Mutating an antibody against a bacterial RNA-binding protein

The target is an RNA-binding protein from a Paracoccaceae bacterium: MKELEHCRIDKWLWACRFFKTRSISHKVVEHGKVRLNGRKLRKPSTLLRITDVITLTRGDSVIVVRVLSLPLHRGSAKNSADWYANI

The starting antibody Fv, with each chain numbered sequentially, is: VH: QVQLVQSGAEVKKPGASVKVSCRASGYTSRNYLISWVRQAPGQGLEWMGWIILFLQFTDYSQKLQGRVTMTTDTSTNTVYMELRTLQSDDTAVYYCARRPSPRANDKNKKNKSVWGQGTTVTVSS VL: DVVMTQSPLSLPVTLGQPASISCRSSQSLLLIGGGGPFNWFQQGPGQSPRRLIYKTSSLDSGVPDRFSGSGSGTDFTLKISRVEAEDVGVYYCMQLDGFVKTFGGGTKVEIK

Every complex here is modelled, and every outcome is a prediction rather than a measurement.

What happens when heavy L33->F in CDR-H1, heavy F57->L in CDR-H2 and light F99->L in CDR-L3 are made together? The variant is far less likely to bind, by the model. Originally, heavy L33 rests on target V62, heavy F57 on target G38, and light F99 across a patch including target K33, R35 and T57. The variant cannot be placed reliably, so no single mutation can be blamed. The starting design remains the parent, the best design so far.

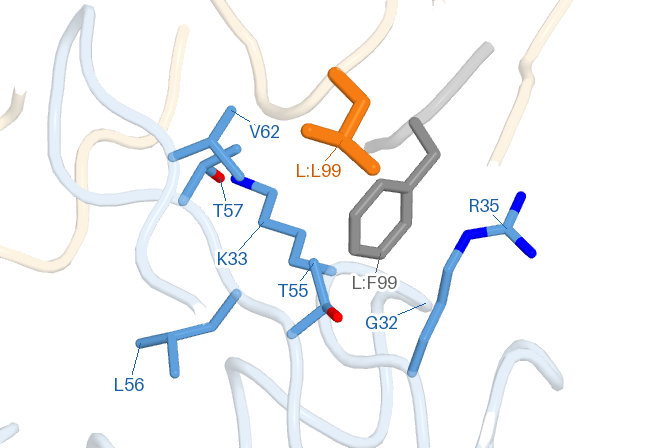
Light F99->L near target K33, R35 and T57, with the old side chain gray, the new one orange and the target's residues blue. These views use one predicted model apiece and draw its polar contacts as dashes; the discussion ignores those that don't recur across predictions.

How does heavy F54->I in CDR-H2 fare? The modelled interface improves. The phenylalanine has no steady partner, whereas isoleucine lies against target I87 at the chain's end. A compact, branched side chain probably fits this hydrophobic spot better than a ring. This variant becomes the parent.

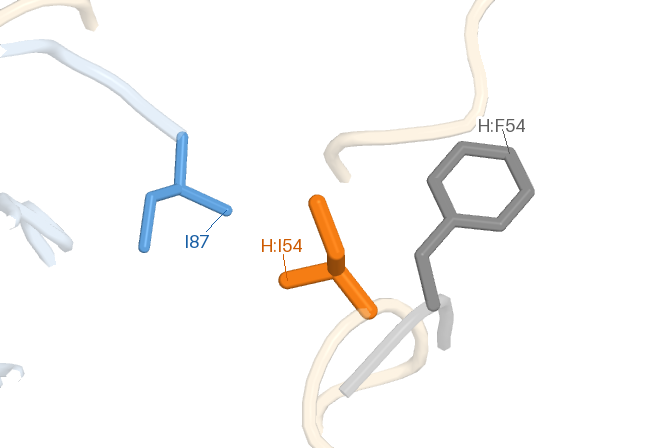
Heavy F54->I beside target I87.

What follows from heavy D59->N in CDR-H2, heavy R103->Y in CDR-H3 and light S28->N in CDR-L1? The modelled interaction gets much weaker. Heavy D59 forms salt bridges with target R35 and K40, while neutral asparagine offers only a hydrogen bond to R35. Heavy 103 still meets target N86, and light 28 has little contact to lose. The missing charge is a plausible cause, though it is not tested alone and heavy P100 also loses its backbone hydrogen bond to target S61.

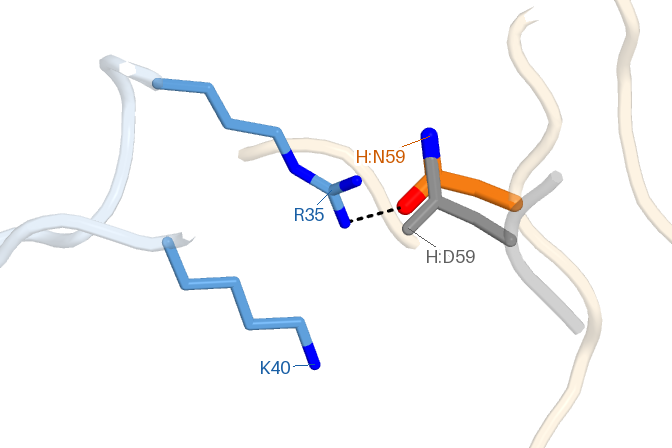
Heavy D59->N with target R35 and K40.

What do heavy P100->K and P102->I in CDR-H3 do alongside light G33->F in CDR-L1? Together they are predicted to be helpful. Heavy 100 keeps its backbone hydrogen bond to target S61. Where heavy P102 only grazes the surface, isoleucine contacts target R58, S61 and I63 and forms a backbone-to-backbone hydrogen bond with V62. Proline lacks an amide hydrogen, so replacing it may permit this strand pairing. Light F33 also reaches target F19, which glycine does not. All three mutations are carried forward, with their separate contributions unknown.

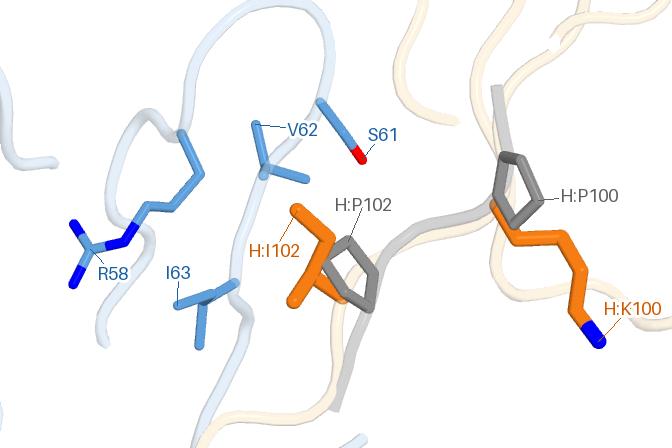
Heavy P102->I and P100->K along target R58, S61, V62 and I63.

Does light I32->F in CDR-L1 change the prediction? The modelled interaction stays about as strong. Both side chains touch target F19 and V28, and the ring adds I24, but light L30 and D97 lose contact with target H31. These changes may cancel, and the parent keeps isoleucine.

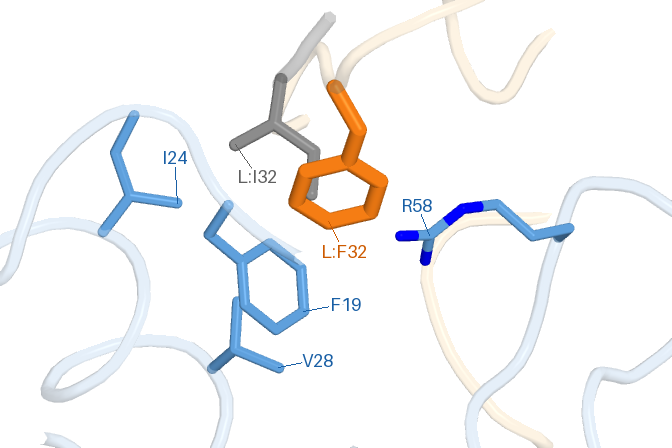
Light I32->F among target F19, I24, V28 and R58.

What about heavy L33->E with light I32->V and F99->L? This variant is expected to be a far weaker binder, and the model finds no dependable arrangement for it. In the parent, heavy L33 covers target S61 and V62, light I32 meets target F19 and V28, and light F99 lies on the target strands around R35 and T57. Burying a charge or shrinking either hydrophobic side chain could be costly. Both variants containing light F99->L fare badly, which casts suspicion on it without isolating it.

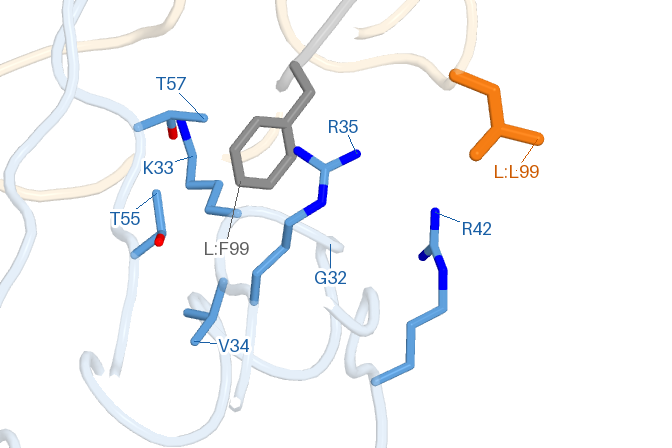
Light F99->L, with the variant laid onto the parent's pose, near target K33, R35 and T57.

How does the parent respond to heavy S101->I in CDR-H3, light L30->I in CDR-L1 and light F99->W? The modelled interaction gets stronger. Heavy S101 hardly reaches the target, but isoleucine settles against target V62 and V64, a natural hydrophobic match. Light I30 retains target K27, V28 and K33 while leaving H31. Light W99 keeps the phenylalanine's partners, adds target K40 and L56, and hydrogen-bonds to the backbone of target G32. The gain belongs to the combination, which becomes the parent.

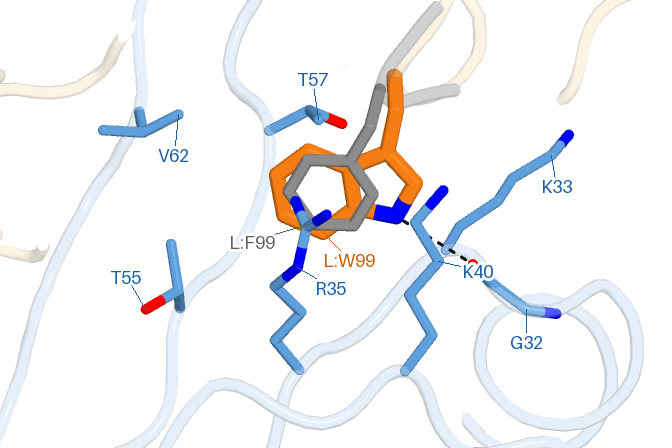
Light F99->W against target G32, K33, R35, K40 and T57.

What results from heavy R103->P, light P37->V in CDR-L1 and light L96->Y in CDR-L3? The modelled interface deteriorates. Light V37 newly reaches target G59, and light Y96 adds hydrogen bonds to target G59 and D60. However, the binder shifts, heavy 103 nearly leaves target N86, and heavy L33 loses target S61 and V62. The new contacts seem not to repay what is displaced.

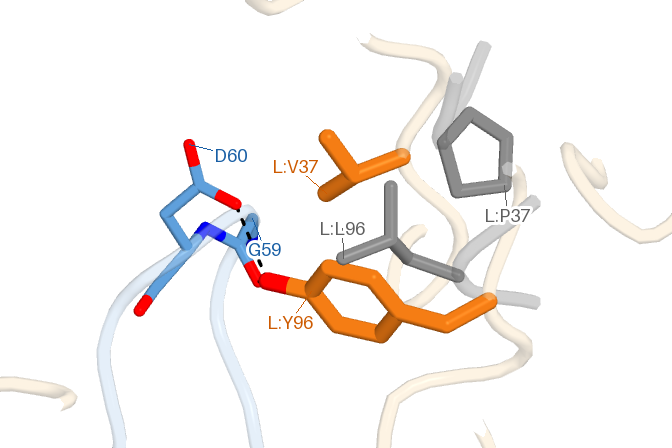
Light L96->Y and P37->V near target G59 and D60, with the parent laid onto the new pose.

And light L96->Y alone? It is predicted to be harmful. Tyrosine sits on target G59 and D60 just as leucine does, but other contacts disappear, including heavy L33 with target V62 and heavy F57 with target T55. The larger side chain may disturb how the antibody sits around this loop. Leucine stays.

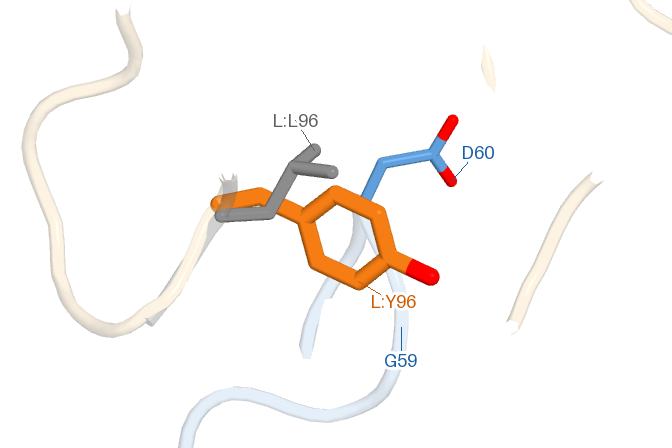
Light L96->Y beside target G59 and D60.

What does light W99->Y do by itself? The variant is less likely to bind, by the model. Tryptophan spreads over target K33 to R35, K40 and T55 to T57, whereas tyrosine touches only target G32. Its polar hydroxyl may be hard to accommodate against the strands, steering the ring elsewhere.

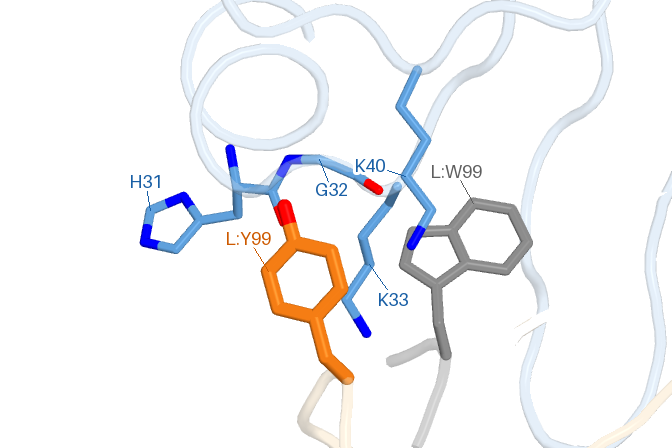
Light W99->Y near target H31, G32, K33 and K40, with the parent laid onto the new pose.

How does heavy N108->L in CDR-H3 combine with light L31->D and I32->F in CDR-L1? The set is predicted to be harmless, with no clear gain. Heavy 108 has no steady partner before or after, and light 31 gives up only a glancing touch on target I24. Light 32 trades target F19 and R58 for K27, V28, H31 and K33, possibly an even exchange. The parent is unchanged.

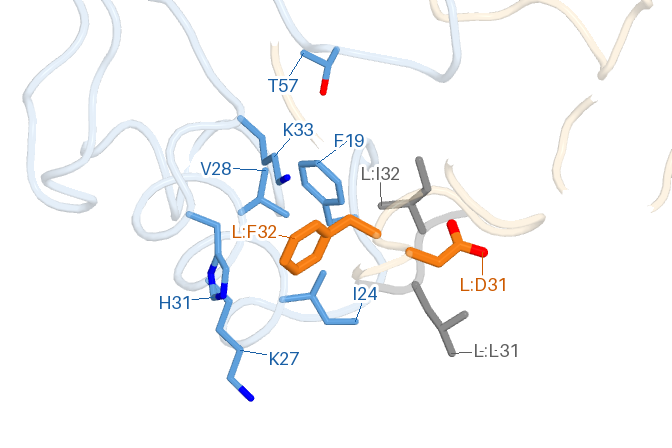
Light I32->F and L31->D near target F19, I24, K27, V28, H31 and K33.

What if light L31->D instead accompanies light G35->N and P37->V, all in CDR-L1? The modelled interaction weakens. Light D31 leaves target I24 and, like light V37, merely brushes target G59, while light 35 still has no partner. Elsewhere, heavy L33, I54 and L55 lose target V62, I87 and T55 respectively, though other contacts form. Glycine and proline strongly influence loop shape, so replacing them may reposition the binder.

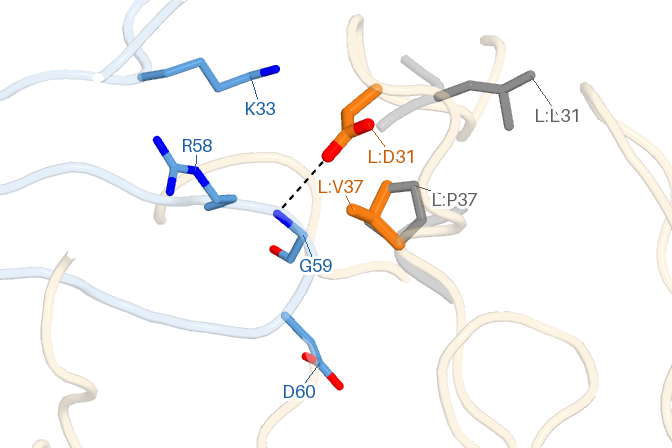
Light L31->D and P37->V near target K33, R58, G59 and D60, with the parent laid onto the new pose.

How does light I32->F behave alone in the current parent? It is about as likely to bind, by the model. The ring contacts target I24, V28 and K33 in place of F19 and R58. This region appears to accept either hydrophobic side chain, and isoleucine is retained.

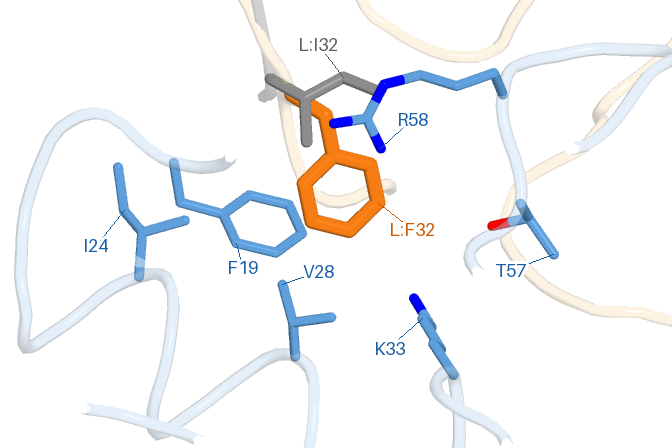
Light I32->F with target F19, I24, V28, K33 and R58.

What happens when light W99->F restores the original residue? The modelled interface holds roughly steady. Phenylalanine loses the hydrogen bond to target G32 and contact with T55 and L56, yet still covers K33, V34, R35, K40 and T57. Aromatic coverage therefore seems to matter more than that bond, and the earlier gain may owe more to heavy S101->I or light L30->I. Tryptophan remains in the parent.

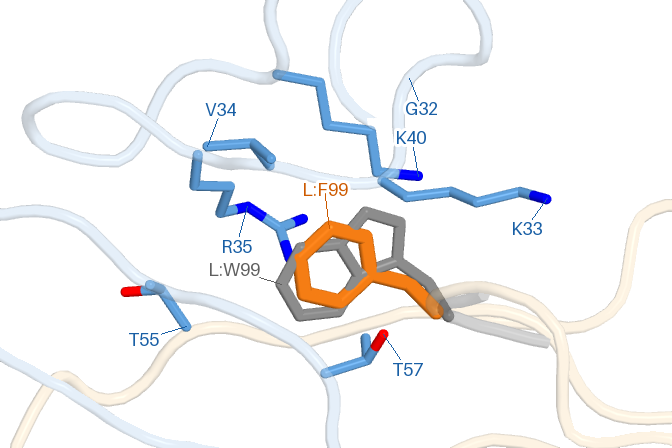
Light W99->F over target G32, K33, V34, R35, K40 and T57.

Does heavy N108->L matter on its own? The variant is expected to bind about as well as the parent. Unlike asparagine, leucine here reaches target R58 and G59, but heavy N105 loses target A81 and light F33 loses target F18. The mutation is not kept.

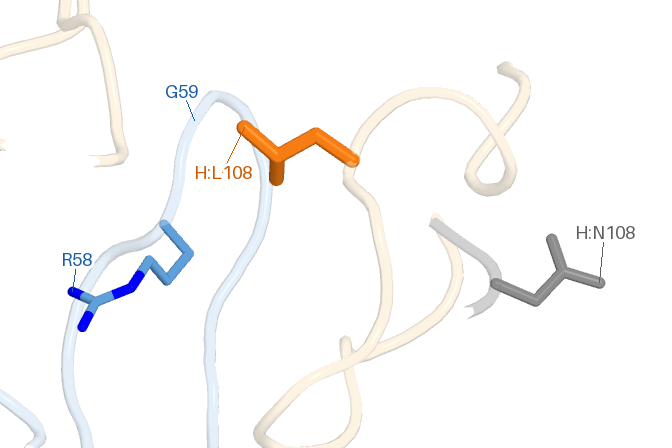
Heavy N108->L beside target R58 and G59, with the parent laid onto the new pose.

What is the effect of light F33->L? It is predicted to be harmless, though no improvement. Phenylalanine lies against target F18, F19 and K20, while leucine meets only target R58. The contacts do not explain why leaving that aromatic patch costs so little. The parent keeps phenylalanine.

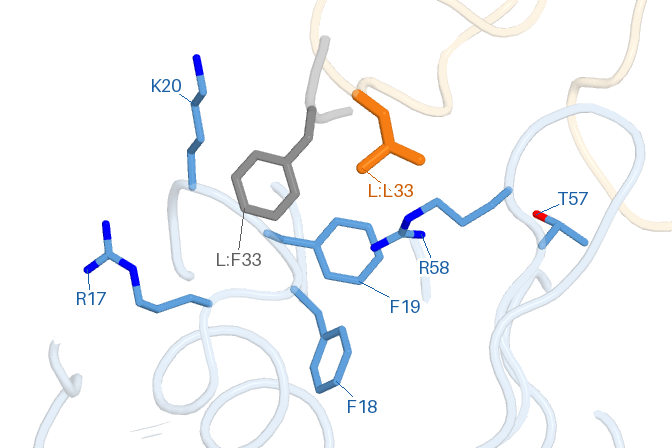
Light F33->L near target F18, F19, K20 and R58.

What comes of heavy L55->I in CDR-H2 with light G98->D and W99->Y in CDR-L3? The result is expected to be a weaker binder. Heavy 55 keeps target V64 but loses T55, and light 98 remains at the fringe of target K33. Tyrosine again leaves the strands, contacting target H31, G32 and R42 and hydrogen-bonding to the backbone of E30 and G32. Since light W99->Y is unfavorable alone, it probably contributes here.

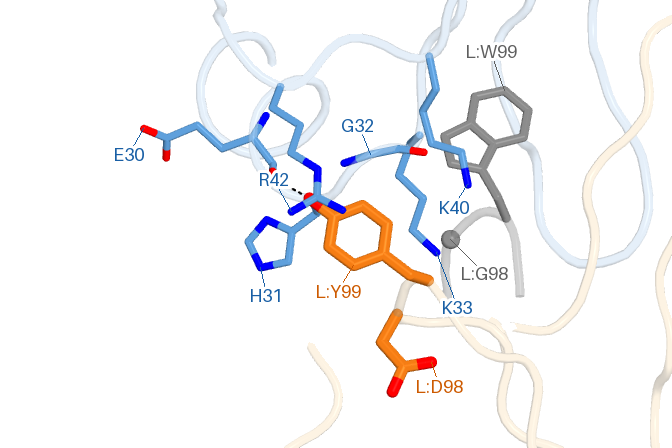
Light W99->Y and G98->D near target E30, H31, G32, K33 and R42, with the parent laid onto the new pose.

How does light L31->H compare with the parent? The modelled interaction is essentially unchanged. Leucine only skims target I24 and histidine finds no steady partner, suggesting that this position contributes little. The mutation is not adopted.

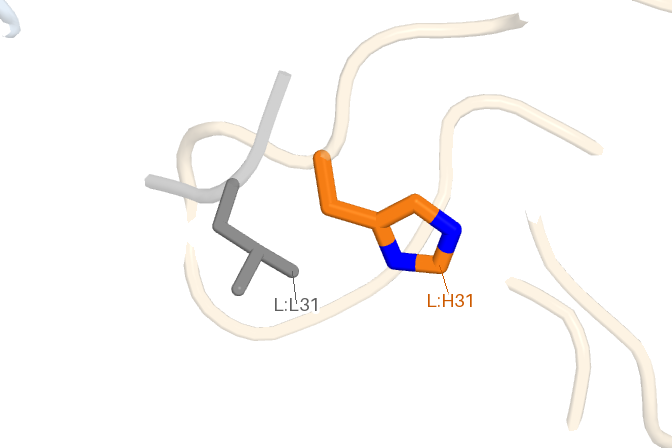
Light L31->H, with no target residue close enough to be drawn.

The best design carries heavy F54->I, P100->K, S101->I and P102->I with light L30->I, G33->F and F99->W. Its interface is confidently modelled, and it is expected to be a far stronger binder than the starting antibody: VH: QVQLVQSGAEVKKPGASVKVSCRASGYTSRNYLISWVRQAPGQGLEWMGWIILILQFTDYSQKLQGRVTMTTDTSTNTVYMELRTLQSDDTAVYYCARRKIIRANDKNKKNKSVWGQGTTVTVSS VL: DVVMTQSPLSLPVTLGQPASISCRSSQSLILIFGGGPFNWFQQGPGQSPRRLIYKTSSLDSGVPDRFSGSGSGTDFTLKISRVEAEDVGVYYCMQLDGWVKTFGGGTKVEIK

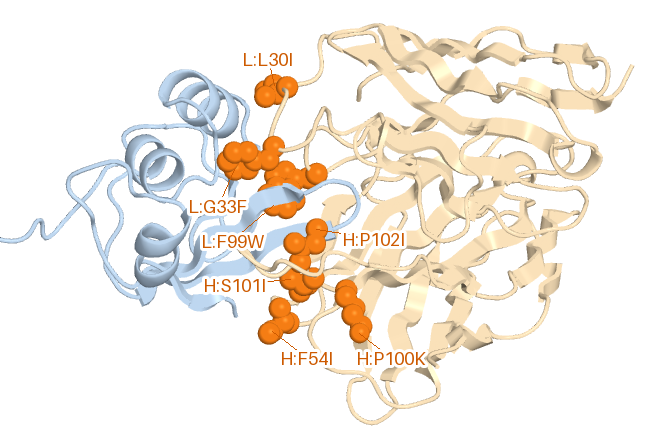
The whole final complex, with the target pale blue, the binder pale orange and the side chains that differ from the start as orange spheres.

The predictions favor a binder that covers the target's strands with hydrophobic side chains. Heavy L33, W50, I52, L55, I101 and I102 gather over target S61 to V64, CDR-H3 adds backbone hydrogen bonds there, and a branched aliphatic residue at heavy 54 meets target I87. At light 99, tryptophan or phenylalanine suits the patch around target R35 and T57. Complementary charges complete the interface: heavy D59 pairs with target R35 and K40, light D97 with target K33, and heavy R99 and light R51 with target D60.

There is some freedom at light 31 and heavy 108, and light 32 and 33 each accept either an aliphatic or an aromatic side chain. The predictions disfavor tyrosine at light 96 or 99. With less certainty, because these mutations come only in groups, they also argue against leucine at light 99, a ring or charge at heavy 33, neutralizing heavy D59, and replacing light G35 and P37. They favor new contacts that leave the central packing and salt bridges in place.